User: The target is a DUF4105 domain-containing protein from Hyphomicrobiales.

Target sequence: MLNLKITLAALMTMWTLPSSAAEMKYIDKKVRSESVEYAVSLAAEDGELGHAFVIWNRGDDTTNMTIQQVVGFYPQADKSKYEAMFGSSPGEIFDDSGEKPDYVVVVSVNSDAYERARAVFEKWKSSGNYLLGFSDCTTFAAEIGGAIGLKLPSRIFAPYPIEYIKKVGESN

Starting minibinder: MSPKATPEDLALLEELLDLLEEGPDDDETFGLIIILAVEIFKRAGVDPDAIREWQNEQARRYEENQRARA

This is the structural model for those sequences.
């Protein structure tokens, strides 16, 4: 028997990303049937220090409508190289729809988990400082993951964004 | 209440601080040390403002060291 809910979440994620060879892990966190399908995905790029970001999907199984957003947390663009990479600066949410992830954890969720994650996102959007390790792109993605019920491993064993997001996938 | 740092965490932190004293010379190594140290500070319950202040000081010192090497 085909699991339509997991399949729909996967399709929604594939429609939000450019053509990519990204590895995907699918997790079903739904506990009830709803007329609207929701997905929250944690994505990561490899390379140098790497990057973690979040993909938002909403589908309506009666109309096939999808609301999609792809965002990451960055230091503000007007900072010097060393200050942006290692110092504290105001953070900002930036559109990552053009990024090509190397790994994605796709999570199918109910509306309440989706809304908890949106509340976390709004807190980061309105008043966050960027600081590597403390409140960086990976911390942003991890807190979203925690809001939707994912187990969050320690960053000590997987400090880079790509390895951390893979560890999240493996732990759930 | 935050999880407490384990003895293994604290031993690692000591090694990380020693490596910082040696003066790492590349961004990836420095960044790794910072990420790990900050994680351990958080688990140990260090005041968030103290972590940020320490981290900004390490970033300033790293920039100075890199300029001196150029």
């Amino acid at each position: 028997m085909l699991n339509l809910k997991i399949t729909l979440a996967a399709l929604m994620t594939m429609w939000t990303l450019p053509s990519s060879a990204a590895e995907m892990k699918y997790i079903d966190k739904k506990v009830r049937s709803e007329s609207v399908e929701y997905a929250v995905s944690l994505a990561a790029e490899d390379g140098e220090l790497g990057h973690a970001f979040v993909i938002w999907n909403r589908g309506d199984d009666t109309t096939n409508m999808t609301i999609q957003q792809v965002v990451g947390f960055y230091p503000q663009a007007d900072k010097s190289k060393y200050e942006a990479m290692f110092g504290s600066s105001p953070g900002e949410i930036f559109d990552d729809s053009g990024e090509k992830p190397d790994y994605v954890v796709v999570v199918s969720v109910n509306s309440d988990a989706y809304e908890r994650a949106r509340a976390v996102f709004e807190k980061w959007k309105s008043s966050g400082n960027y600081l590597l390790g403390f409140s960086d792109c990976t911390t942003f993605a991890a807190e979203i993951g925690g809001a939707i019920g994912l187990k969050l491993p320690s960053r000590i064993f997987a400090p880079y964004p790509i390895e951390y997001i893979k560890k999240v996938g493996e732990s759930n | 209440m935050s999880p407490k740092a384990t003895p293994e965490d604290l031993a690692l932190l000591e090694e990380l601080l020693d490596l910082l004293e040696e003066g790492p010379d590349d961004d990836e190594t420095f960044g790794l040390i910072i990420i790990l140290a900050v994680e351990i500070f958080k688990r140990a319950g260090v005041d968030p403002d103290a972590i940020r202040e320490w981290q900004n000081e390490q970033a300033r010192r790293y920039e100075e060291n890199q300029r001196a090497r150029a």

Every structure and outcome here is a model's prediction, untested by experiment.

The first step is Q55I. The binder's Q55, in helix 3, lies against target L131 and hydrogen-bonds to the backbone of L132. What happens?

Model: Predicted affinity decreases sharply, and the model finds no reliable placement for the binder. Isoleucine's side chain cannot hydrogen-bond, so the lost backbone link is a likely cause.

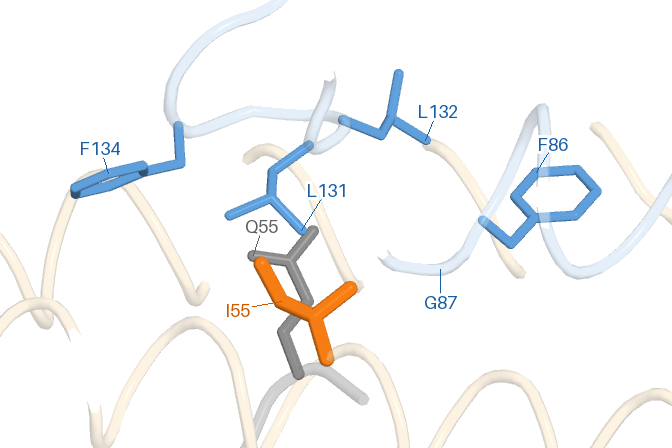
Q55I near target L131 and L132, with the old side chain gray, the new one orange and target residues blue. Only one of the repeated predictions is pictured each time, with dashes for its possible hydrogen bonds; the text goes by what most predictions agree on, which may be fewer bonds.

User: What about A59G? The binder's A59, also in helix 3, touches target F86.

Model: It is expected to hurt, and the binding position becomes uncertain. Glycine removes the methyl group meeting F86 and may also loosen the helix.

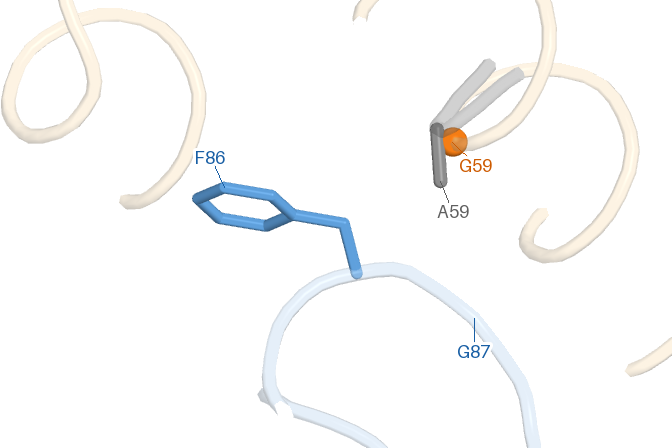
A59G beside target F86 and G87.

User: In binder helix 2, I35 sits among target L132, G133, R155 and P159. How does I35M fare?

Model: The binder is much less likely to bind, by the model, and has no dependable pose. Long, flexible methionine may fit poorly where a compact, branched side chain sat.

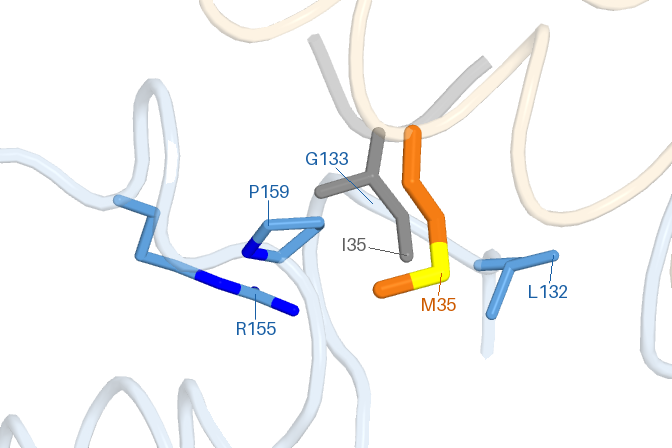
I35M among target L132, G133, R155 and P159.

User: And V38K, where the binder's valine rests on target G133 and F134?

Model: The modelled interface deteriorates badly, with no clear docking arrangement. Lysine probably brings too much length and charge to a close, nonpolar contact.

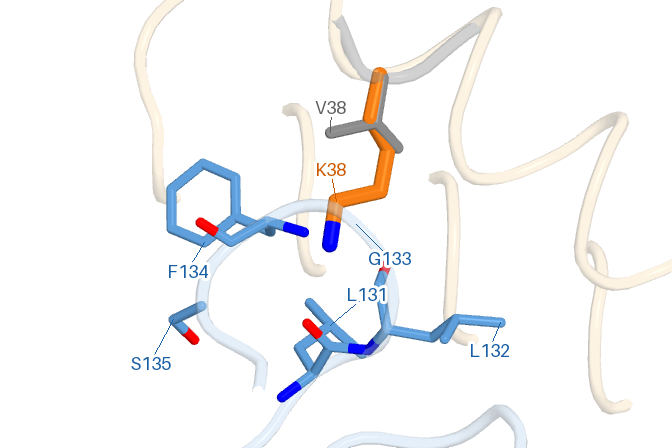
V38K near target G133 and F134, with the variant laid onto the earlier design's pose.

User: The binder's L36 contacts target I156 and P159. What does L36I do?

Model: Predicted affinity increases, making this the current lead. Isoleucine touches the same two residues, so the contacts don't explain the gain, though its shape may suit them better.

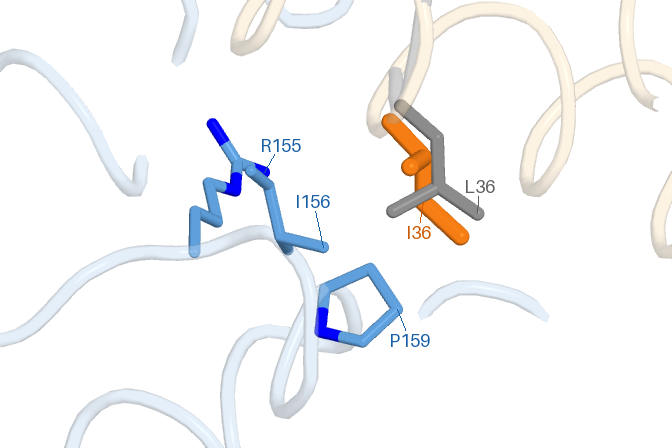
L36I beside target I156 and P159.

User: The next step combines D9N, N56D and A59N. Binder D9, in helix 1, touches target I156, N56 hydrogen-bonds to the S88 backbone, and A59 meets F86.

Model: Together they are predicted to be harmful, so the current lead stays. N9 keeps its contact and N59 adds a hydrogen bond to the target's F86 backbone, but D56 loses the one to S88. That loss may matter, though no swap is isolated.

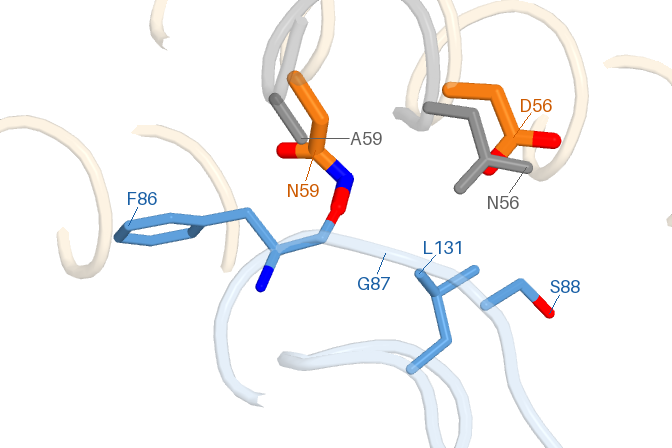
A59N and N56D near target F86, S88 and L131.

User: How about G31F? The binder's G31, in helix 2, only grazes target F86 and L132.

Model: Predicted affinity is about level, and the swap is not kept. The ring reaches target L49, K81, F86 and L132, but binder D27 leaves M85 and F86, and N56 loses its bond to S88. The gains and losses may cancel.

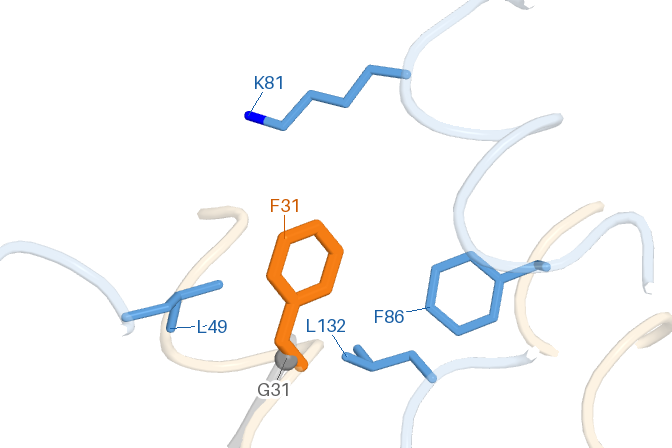
G31F among target L49, K81, F86 and L132.

User: Binder E28 has little contact with target E48, L49 and Y160. What follows from E28R?

Model: The modelled interface improves, and this becomes the current lead. R28 hydrogen-bonds to the target's E48 backbone, forms a salt bridge with E163, and lies against Y160, bonding to it through its own backbone. Removing a negative charge near two target glutamates plausibly helps too.

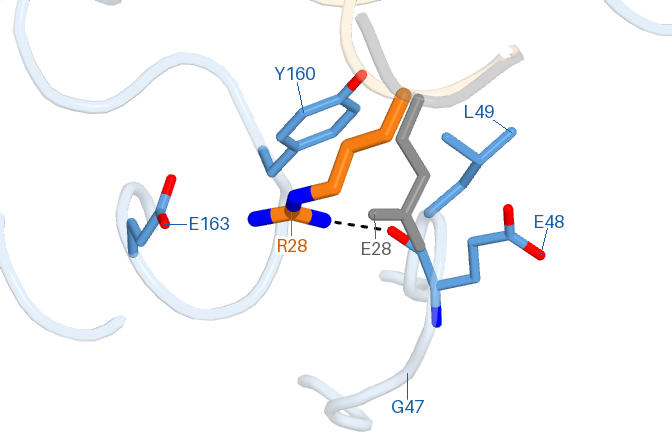
E28R near target E48, Y160 and E163.

User: Now take L32F, I35R and K42Q together. Binder L32 contacts target P159 and Y160, I35 nestles between L132, R155 and their neighbors, and K42 lies on F134 and bonds to its backbone.

Model: This step is expected to hurt greatly. F32 loses Y160, Q42 almost leaves F134, and R35 puts a positive charge near the target's R155. Repulsion is a plausible contributor, but the blame cannot be divided.

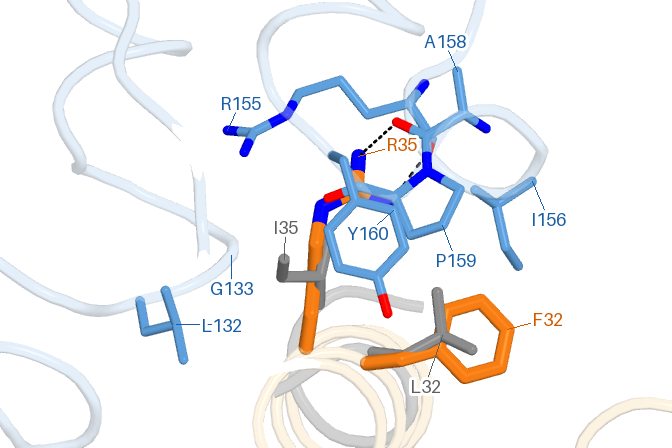
I35R and L32F near target R155, P159 and Y160.

User: What if R28W replaces the binder arginine that engages target E48, Y160 and E163?

Model: It is predicted to be harmless but no better, so arginine stays. Tryptophan keeps both Y160 interactions while giving up E48 and E163. This suggests that the salt bridge is dispensable, and that reaching Y160 or shedding the negative charge matters more.

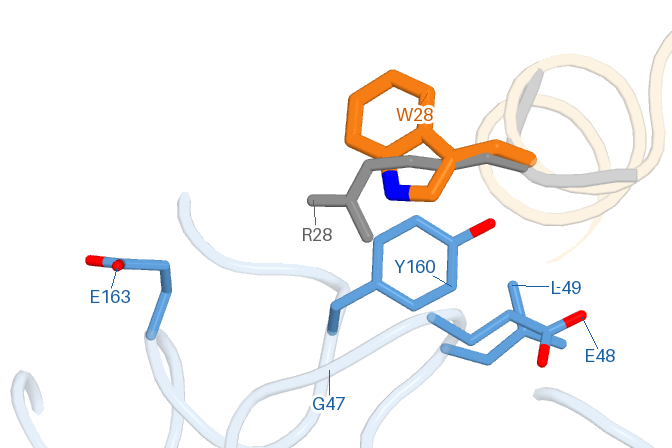
R28W near target E48, Y160 and E163.

User: And I51L, where the binder's helix 3 leans on target F134?

Model: By the model, binding is about as likely as before, and the swap is left out. Leucine also meets F134, which seems to accept either shape.

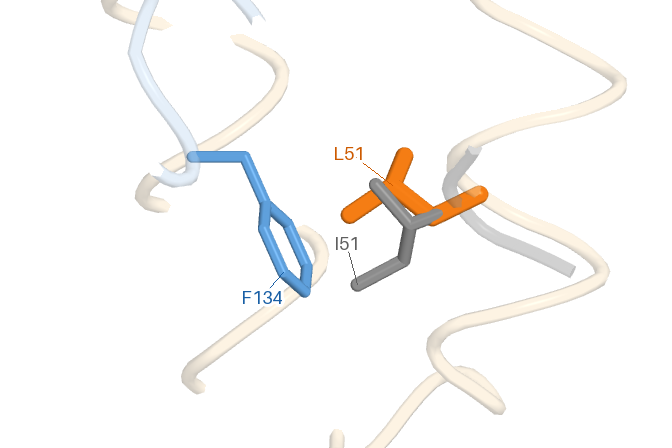
I51L beside target F134.

User: What of I35L? In the current lead, binder I35 touches target L132, G133, R155, P159 and Y160.

Model: Predicted affinity decreases. Leucine loses G133 and R155, while binder I36 slips off I156 and L32 loses its backbone bond to Y160. Moving the branch one carbon outward apparently disturbs the fit of helix 2.

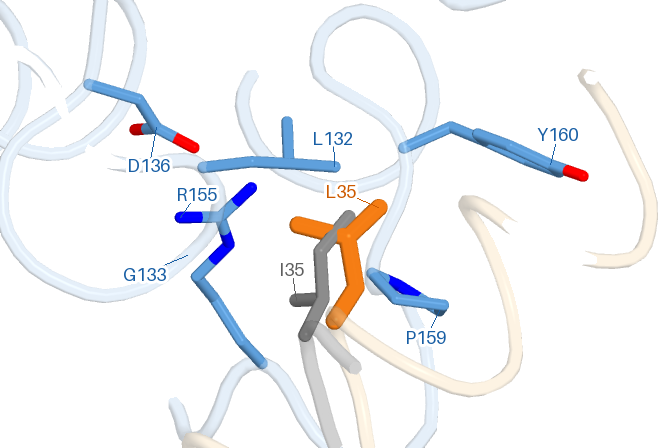
I35L among target L132, G133, R155, P159 and Y160.

User: Suppose G31F, I35V and A59V come together. Binder G31 skims target F86, L132 and Y160, I35 has those same five partners, and A59 touches F86.

Model: The combination is predicted to be helpful and becomes the current lead. F31 lies among target L49, F86, L132, Y160 and P161, V35 keeps L132, R155 and P159, and V59 spans Y82, E83 and F86. Broader packing may outweigh the loss of a salt bridge to K81 and hydrogen bonds to Y160 and F134. No single swap earns the credit, and G31F alone was neutral in an earlier background.

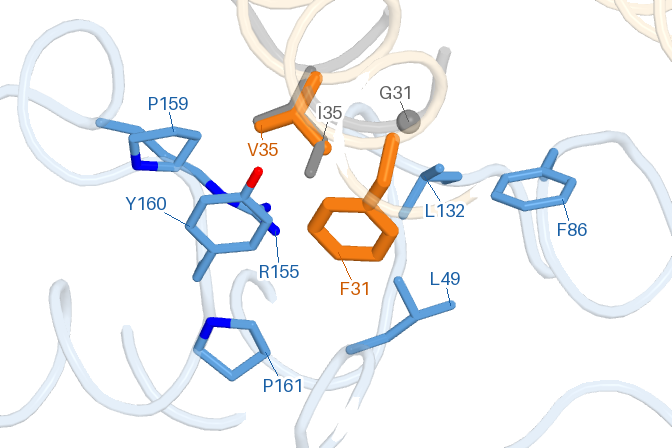
I35V and G31F near target L49, F86, L132, P159 and Y160.

User: Binder Q66, late in helix 3, rests on target Y82. Does Q66M change anything?

Model: The modelled interface holds steady, and Q66 remains. Methionine also lies on Y82, so the glutamine's amide seems unnecessary.

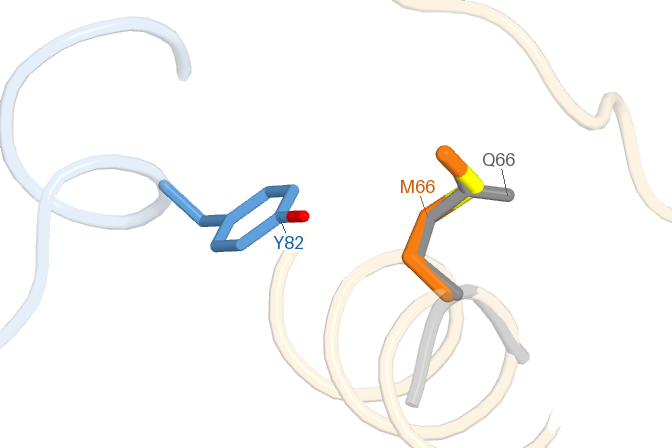
Q66M beside target Y82.

User: How do D27W, L32W and I34V do together? Binder D27 touches target M85 and F86 near the like-charged E48, L32 meets P159 and Y160, and I34 meets L132.

Model: The design is less likely to bind, by the model. W27 contacts target Y82 and F86, and W32 keeps its partners, but V34 largely loses L132. Binder Q55 and N56 also lose their bonds to the F86 and S88 backbones. The bulky rings may shift the binder, though no swap is tested alone.

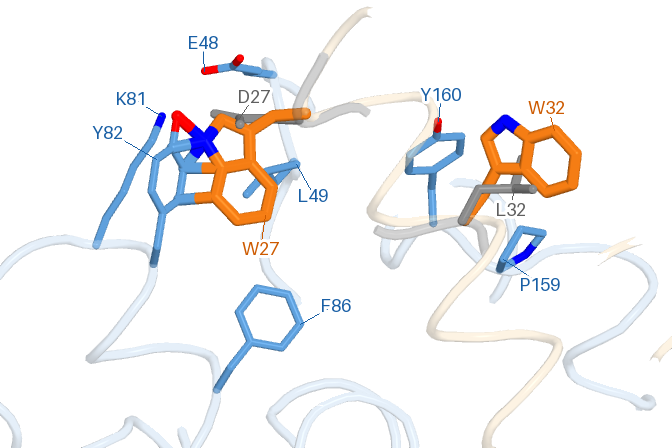
D27W and L32W near target Y82, F86, P159 and Y160.

User: And T29E, where the binder's threonine just brushes target Y160?

Model: Predicted affinity hardly moves, so the current lead stands. Glutamate makes equally little contact, probably because this position lies at the interface's edge.

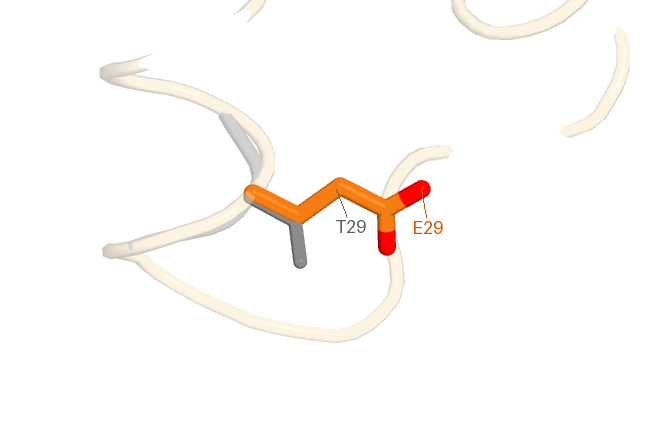
T29E, with no target residue close enough to be drawn.

User: Which design is best overall, and what does this target want?

Model: The best carries E28R, G31F, I35V, L36I and A59V. It is far more likely to bind than the start, by the model, and its interface is predicted with confidence.

Final sequence: MSPKATPEDLALLEELLDLLEEGPDDDRTFFLIIVIAVEIFKRAGVDPDAIREWQNEQVRRYEENQRARA

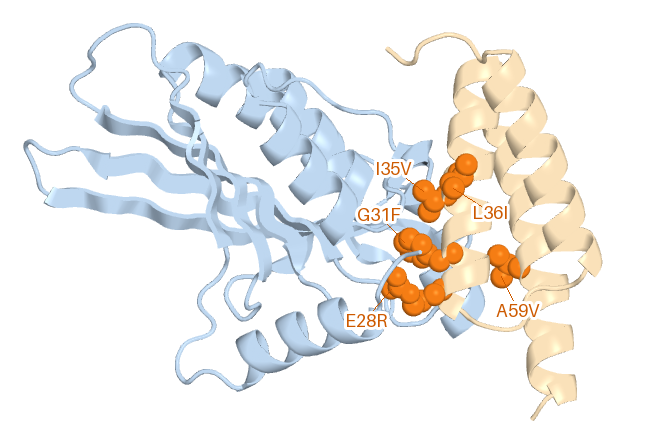
The final complex, with the target pale blue, the binder pale orange and side chains that differ from the start as orange spheres.

The predictions favor two binder helices covering a largely nonpolar surface. On helix 2, they favor compact side chains branched near the backbone: isoleucine or valine at 35 near target L132 and P159, isoleucine at 36 against I156, and valine at 38 on G133 and F134. Position 28 suits arginine or tryptophan reaching target Y160, while phenylalanine at 31 is favored only in combination.

On helix 3, they favor keeping Q55 and probably N56 for hydrogen bonds to the target's backbone, with a small nonpolar side chain at 59 against F86. Binder positions 29, 51 and 66 tolerate the swaps tried.

The predictions argue against methionine or leucine at 35, lysine at 38, isoleucine at 55 and glycine at 59. Arginine at 35 and tryptophans at 27 and 32 are also suspect, though they appear only alongside other swaps.